# Minibinder designs against an acyl-CoA transferase

The binder covered a largely helical patch on an acyl-CoA transferase from a Gammaproteobacteria bacterium. Small and aromatic side chains lay among charged ones there, with loops at the edges.

Target sequence: MKNMFSTSCCTTPEEIRALLERAEDAVPQPRREREKPSVALVLHGPEIDIFAIGNYAKYKDIVDLAAKLDAYGIIDVKMCLSTMRRRGLDDDDVPPFVELVPYGPDEIERLKREGYIYL

Starting binder, 79 residues: QKKALKAFDEVLAGLSFKERMVFFAFLRYIKKNGLFKIQADSKEILSSQMSWLRKEAKKHGLKSIKITADDVKKLISSQ

Modelled complex:
């Protein structure tokens, strides 16, 4: 089953951390669990600042966990370019593992058509 | 796969800020090229990955990076 979490103007660092921790805990045992959980985290609100490289010292535990889960396909971290521009972030201000998408709401609709379900 | 997740944590804990950014770029490179699915027993593949990593580290002003071939093998070989 494919799931998504879409951020909003009120999403907190603790909500993102809790999502990441739940996803890490849900990693299946290899023998009995052949399909990994897949979560798309779509960042398109003010919380994108959590993943800004300039803020890394403050949020490194969240960013590091996201990088780990993204590397192994447990979570796909996506960030809205439109939101980045409005907040003054360019591509070099975001960790390299983050997938940049043109417009977060369009990506959410695309994921819905692919069968992703809101968490 | 949980062993790979633990190995990830151990590697990351030993890295400076610049080294972590290089490591994140390396992870994207590995994921993008499907290299997590390849057995790391091939010395050619492992050597190529280490060469890429050292080249990327140099781009960030690092003379070396505290990630060994054995570290990479653990990260990729674990399921």
């Amino acid at each position: 089953m494919k799931n998504m979490f879409s951020t909003s103007c009120c999403t907190t660092p603790e909500e993102i951390r809790a999502l990441l921790e739940r996803a890490e805990d849900a990693v299946p045992q290899p023998r009995r669990e052949r399909e990994k959980p897949s979560v798309a985290l779509v960042l398109h609100g003010p919380e994108i600042d959590i993943f800004a490289i300039g803020n890394y010292a403050k949020y490194k535990d969240i960013v590091d966990l996201a990088a780990k889960l993204d590397a192994y396909g447990i979570i796909d971290v996506k960030m809205c370019l439109s939101t980045m521009r409005r907040r003054g972030l360019d591509d070099d201000d975001v960790p390299p593992f983050v997938e940049l998408v043109p417009y977060g709401p369009d990506e959410i609709e695309r994921l819905k058509r692919e069968g992703y379900i809101y968490l | 796969q949980k062993k790979a997740l633990k190995a990830f944590d151990e590697v990351l804990a030993g890295l400076s800020f610049k080294e972590r950014m290089v490591f994140f770029a390396f992870l994207r490179y590995i994921k993008k090229n499907g290299l997590f699915k390849i057995q790391a027993d091939s010395k050619e593949i492992l050597s190529s990955q280490m060469s890429w990593l050292r080249k990327e580290a140099k781009k960030h002003g690092l003379k070396s990076i505290k990630i060994t071939a054995d570290d990479v093998k653990k990260l990729i070989s674990s399921q």

The target's Y56, K60, D64, A67, K68, D70, A71 and Y72 formed the helical face, bordered by V27, I53, I74, P96 and F97 in loops and D76 in a strand. The binder met it mainly with its first two helices.

All structures were computed, and every binding outcome is a prediction from a modelled interface, not a measurement. Each design was made from the reference, the best binder up to that point, and compared with it. Replacements always refer to the binder.

## 1. L5→R/F8→Q/L12→F/M21→F

This variant was predicted to bind far less strongly than the reference, and could not be placed reliably on the target. In helix 1, binder L5 had rested against target K68, Y72 and I74, and binder F8 against target A67, K68 and Y72. Polar replacements probably suited this nonpolar packing poorly, though the bulkier rings at 12 and 21 may also have interfered.

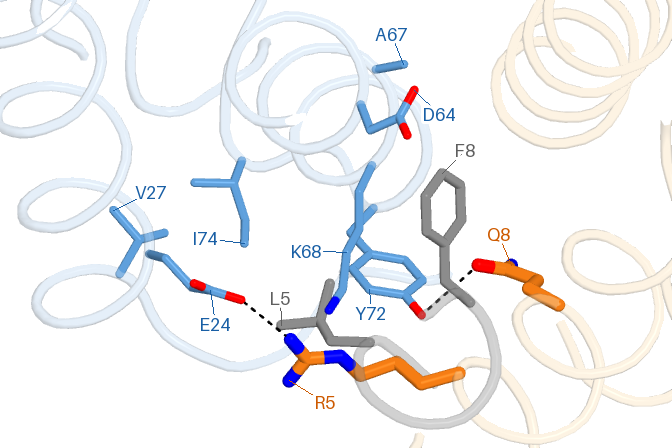
L5→R and F8→Q near target A67, K68, Y72 and I74, with old side chains gray, new ones orange and target residues blue. These views use one predicted model apiece and draw its polar contacts as dashes; a bond that most other predictions lack is treated as absent in the text.

## 2. D9→S/L12→I/S47→K

Relative to the reference, this design was expected to bind about the same. Binder S9 traded aspartate's salt bridge and packing with target K68 for a hydrogen bond, suggesting that a neutral polar partner could serve. Binder I12 touched target D64 as leucine had, and position 47 stayed clear of the target. The reference was kept.

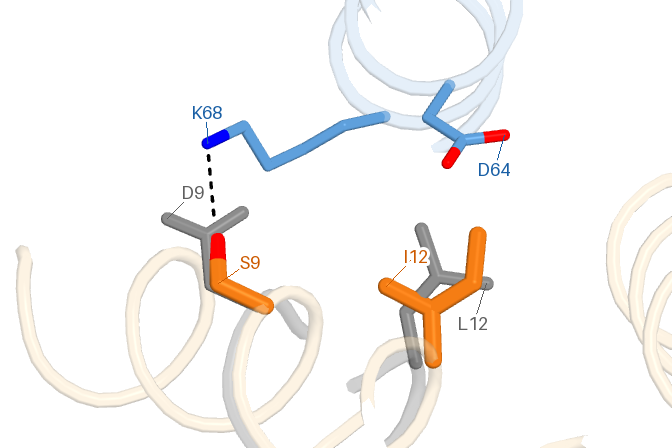
D9→S and L12→I with target D64 and K68.

## 3. K2→V/D9→P/F24→V

With these replacements, predicted binding fell far below the reference, and no dependable complex emerged. Binder F24, in helix 2, had spanned target A67, P96 and F97, a reach valine would struggle to match. Proline at 9 also removed the salt bridge and could have distorted helix 1. Binder K2 had only grazed the target.

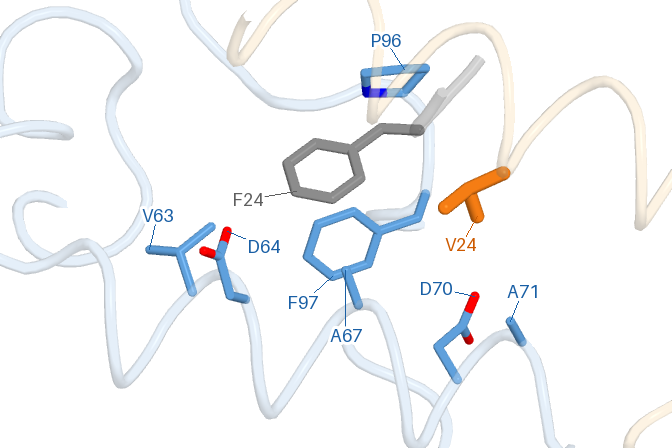
F24→V among target A67, P96 and F97.

## 4. L5→F/F24→I/F36→Y

This combination appeared to hurt predicted binding severely, leaving the binder's placement uncertain. All three positions had touched the target, including binder F36, a loop residue lying against target A71 and Y72. The replacements preserved much of the hydrophobic character, so shape may have mattered, but no single cause could be separated.

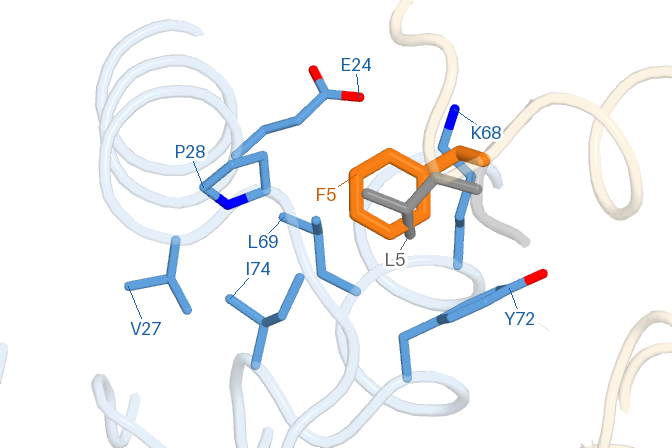
L5→F beside target K68, Y72 and I74.

## 5. L5→Q/F8→A/K31→Y

Modelled binding after these replacements was much worse than the reference's, with no trustworthy pose. Binder K31 had formed salt bridges with target D70 and D76 and a hydrogen bond to the D70 backbone. Tyrosine could not supply that charge, while glutamine and alanine removed nonpolar surface from helix 1.

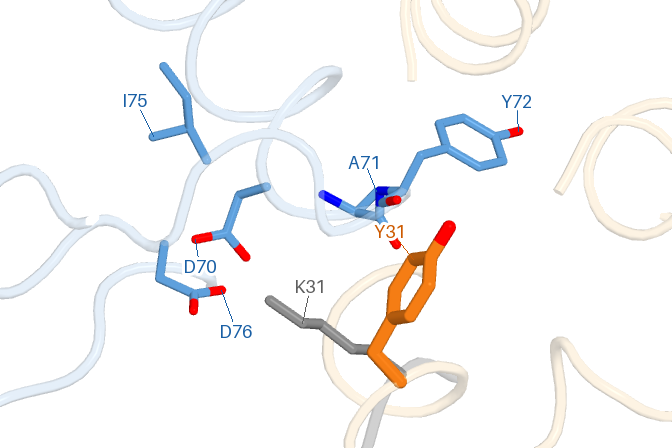
K31→Y near target D70 and D76, with the variant laid onto the earlier pose.

## 6. Q1→Y/F8→M/K31→V

Compared with the reference, this set was predicted to reduce affinity sharply, and its pose was unresolved. Binder Q1 had touched target V27 and hydrogen-bonded to the backbone of target Y72. Besides altering that contact, the design gave up the ring at 8 and the charge at 31, either of which could have contributed.

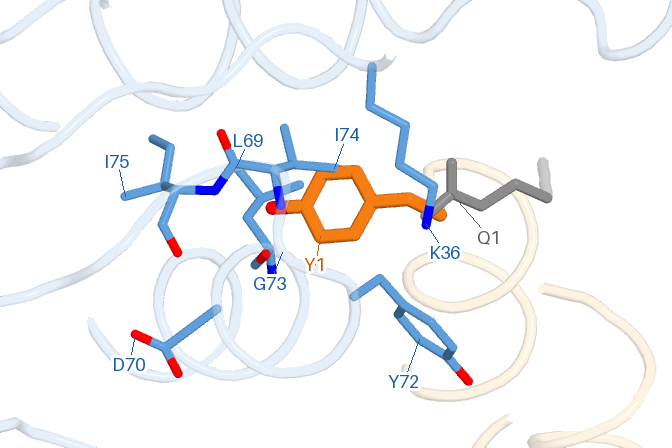
Q1→Y near target Y72 and I74, with the variant laid onto the earlier pose.

## 7. Q1→H/L12→F/R28→I/F36→W

The variant was predicted to bind far more weakly than the reference, without a credible docked position. Larger rings at 12 and 36 may have crowded target D64 and the A71–Y72 surface, respectively. Binder R28 had only brushed target P96 and F97. Without new contacts to inspect, the cause remained open.

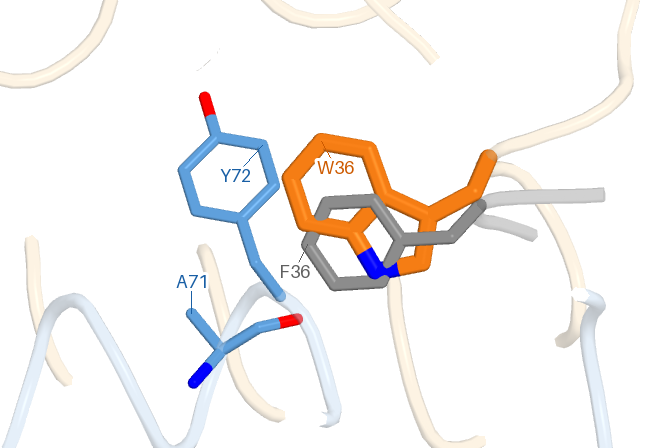
F36→W beside target A71 and Y72.

## 8. F24→G/F36→V/L75→F

Against the reference, this design was expected to bind much worse, and the model settled on no reliable arrangement. Two aromatic contacts were removed together, and glycine could also have loosened helix 2. Binder L75, in helix 4, had bonded to target Y72 through its backbone, which phenylalanine could in principle still do.

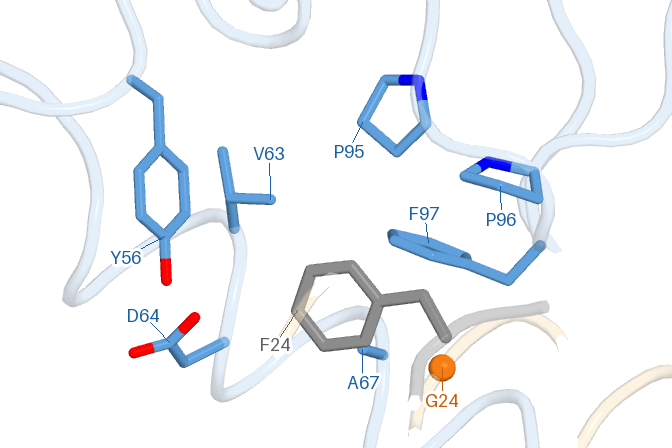
F24→G near target A67, P96 and F97, with the variant laid onto the earlier pose.

## 9. F8→Y/L12→V/F24→N

Here predicted binding went down relative to the reference, and the binder shifted. Binder N24 hydrogen-bonded to the backbone of target A67 and touched A71, but no longer reached P96 or F97. Binder Y8 lost target A67, V12 lost steady contact, and R20 let go of target Y56. The new contacts apparently did not repay the lost packing.

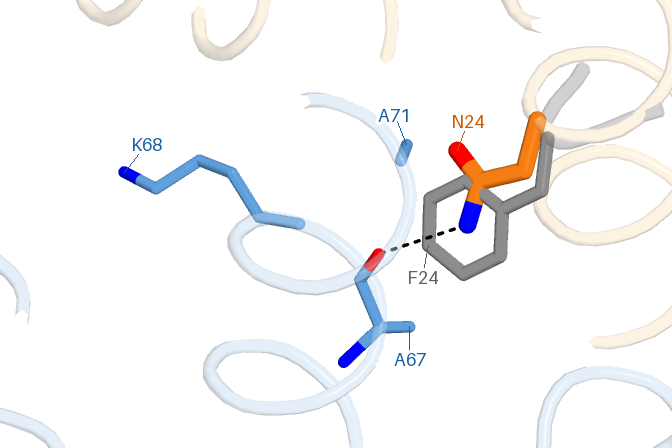
F24→N with target A67, K68 and A71, the old binder laid onto the new pose.

## 10. Q1→D/F8→I/D9→E/F36→D

These replacements seemed very damaging to predicted binding, and no convincing complex formed in the model. Aspartate put charge where binder F36 had covered target A71 and Y72, and isoleucine removed the ring at 8. Both seemed likelier liabilities than glutamate at 9, which retained the charge suited to target K68.

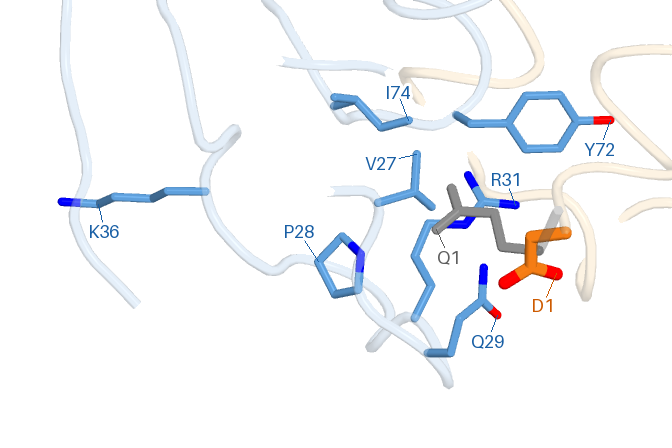
Q1→D near target V27 and Y72.

## 11. Q1→L/L5→M/R20→K/L27→K

Computed binding was worse than that of the reference, although most contacts survived. Binder M5 kept leucine's partners, K20 still bonded to target Y56 and D64, and K27 still touched target A71. Binder L1 exchanged glutamine's contacts for packing on target Y72. Lysine may have suited the small nonpolar A71 poorly, but the contacts did not clearly explain the decline.

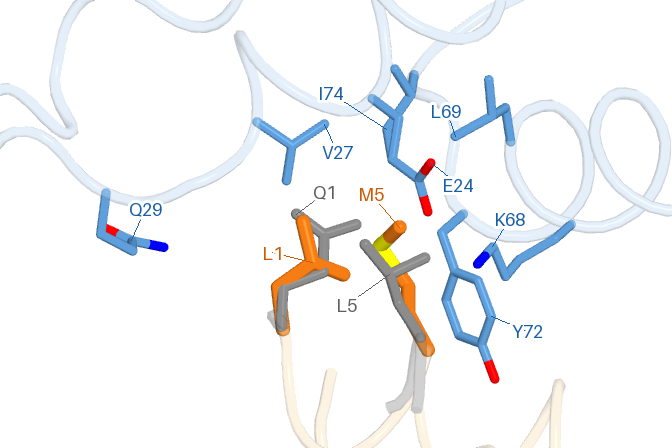
L5→M and Q1→L with target V27, K68, Y72 and I74.

## 12. Q1→L/R28→K/A69→L/V72→I

This set was predicted to roughly preserve the reference's affinity. Binder L1 lay against target V27 and Y72, perhaps offsetting the lost hydrogen bond. Binder K28 only skimmed target P96, and binder positions 69 and 72 made no lasting contact. Leucine at 1 was therefore unlikely to explain design 11 alone. The starting binder remained the reference.

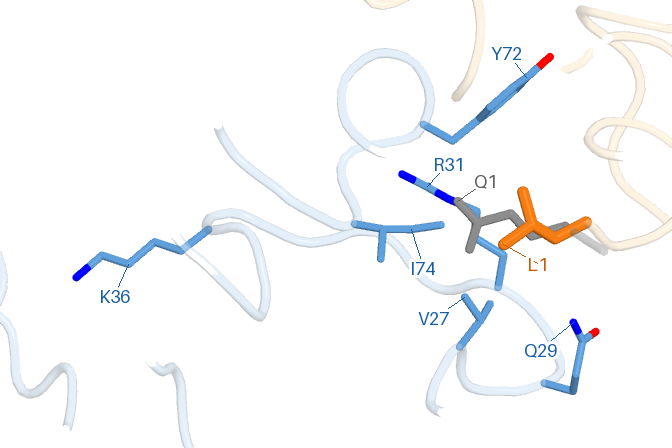
Q1→L beside target V27 and Y72.

## 13. Q1→Y/K2→W/F24→I

This variant was predicted to bind much less strongly than the reference and could not be positioned with confidence. As in design 4, branched isoleucine may have failed to fill the space of binder F24. Two large rings arrived at the N-terminus as well, so the loss could not be assigned to position 24.

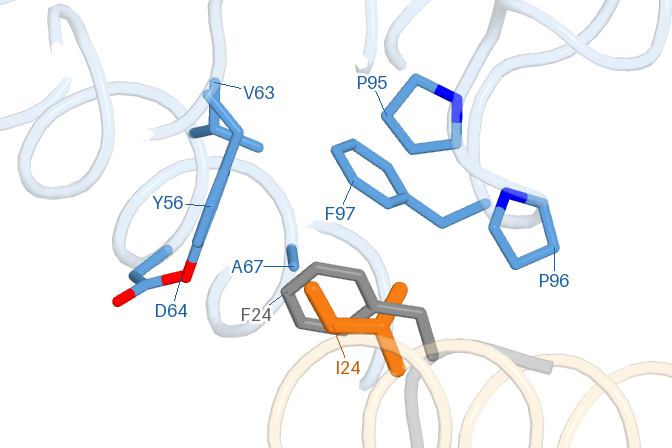
F24→I among target A67, P96 and F97.

## 14. L5→D/A25→I/K31→H

Relative to the reference, predicted binding was far worse. Binder D5 gave up leucine's packing and approached the like-charged target E24. It formed a salt bridge with target K68, while binder D9 lost its own. Binder H31 touched target A71 but lost D70 and D76, and a new bridge from binder R28 to D70 apparently fell short of compensating. Binder I25 retained alanine's contact with target P96.

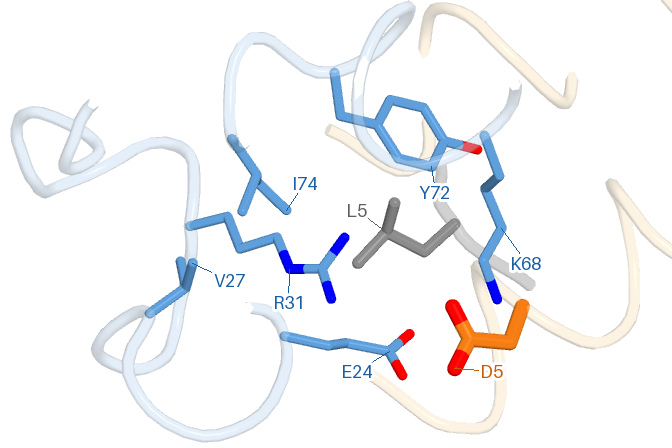
L5→D among target E24, K68, Y72 and I74.

## 15. Q1→M/I30→M/A40→P/S47→K

With these replacements, predicted binding rose above the reference. Binder M1 lost glutamine's hydrogen bond but lay along target V27, R31 and Y72, where a long, flexible nonpolar chain may have fitted well. The other three positions made no steady target contact, though indirect effects, such as proline stiffening its loop, remained possible. All four were carried into the new reference.

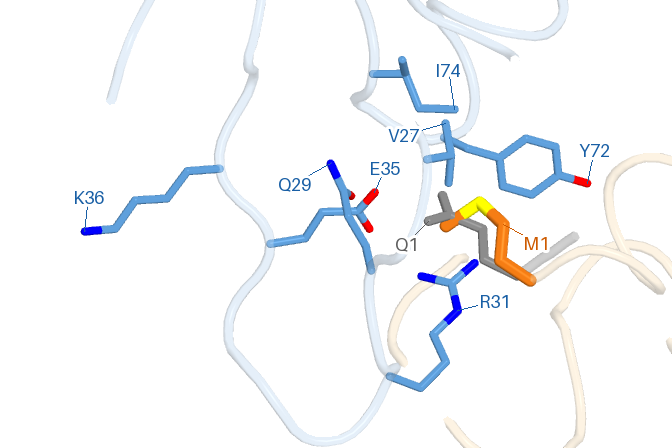
Q1→M with target V27, R31 and Y72.

## 16. L12→I/F17→E/A69→E

This combination appeared to help predicted binding over the reference from design 15. Binder F17 had rested on target I53 and Y56; E17 kept Y56, reached A57 and formed a salt bridge with K60. Binder R20 lost its hydrogen bond to target Y56 but no longer sat near the like-charged K60, and binder R28 gained a hydrogen bond to the target's P96 backbone.

Binder I12 still touched target D64, and E69 stayed off the interface. Better charge pairing at 17 was thus the likeliest explanation, though it was not tested alone. This design became the reference.

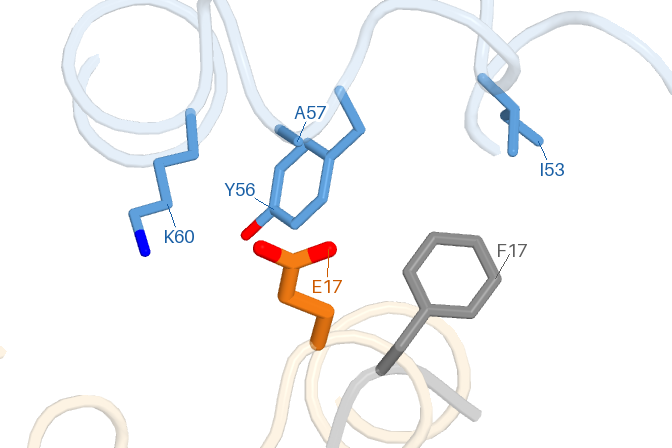
F17→E with target I53, Y56, A57 and K60.

## 17. L5→F/M21→L/F36→H

Modelled binding after these replacements was much worse than the reference's. Binder H36 lost steady contact with target A71 and Y72, and the shorter L21 kept target Y56 but lost I53. Binder F5 added target E24 to leucine's partners, while binder M1 lost target Y72. Thinner packing at both ends of the site plausibly outweighed the additions.

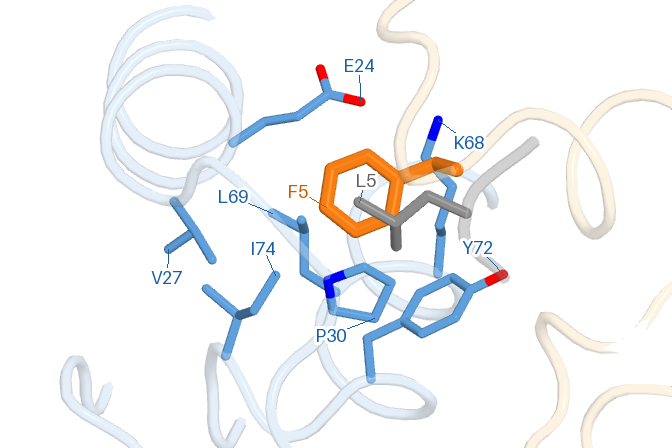
L5→F among target E24, K68, Y72 and I74.

## What the predictions favored

Design 16 was the best overall, with a confidently modelled interface and far better predicted binding than the start. It carried Q1→M/L12→I/F17→E/I30→M/A40→P/S47→K/A69→E.

Final binder: MKKALKAFDEVIAGLSEKERMVFFAFLRYMKKNGLFKIQPDSKEILKSQMSWLRKEAKKHGLKSIKITEDDVKKLISSQ

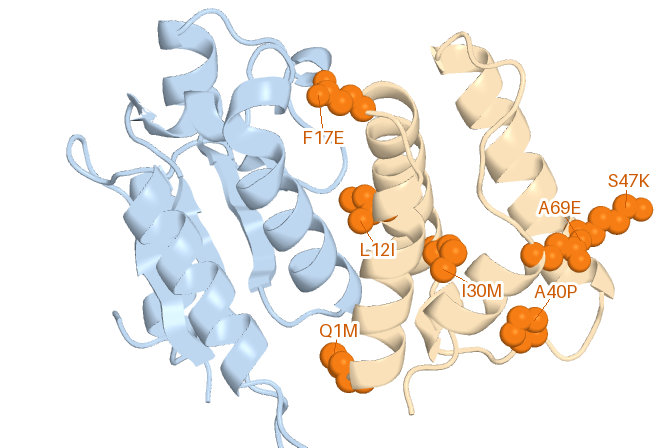
The whole final complex, with the target pale blue, the binder pale orange and side chains that differ from the start as orange spheres.

The predictions favored a hydrophobic core: binder L5, F8 and F36 around the target's A67–I74 stretch, F24 reaching target P96 and F97, and M21 covering target I53 and Y56. Methionine at 1 and leucine or isoleucine at 12 suited the margins. Around this core, they favored complementary charges, pairing binder E17 with target K60, R20 with D64, and K31 with D70 and D76. Binder position 9 accepted aspartate or serine opposite target K68.

Every design that altered binder position 5, 8, 24, 31 or 36 was predicted to bind worse, though always with other replacements present. On that evidence, the changes to avoid were shrinking or reshaping the core aromatics, putting polar groups in place of nonpolar packing, and removing the positive charge at 31.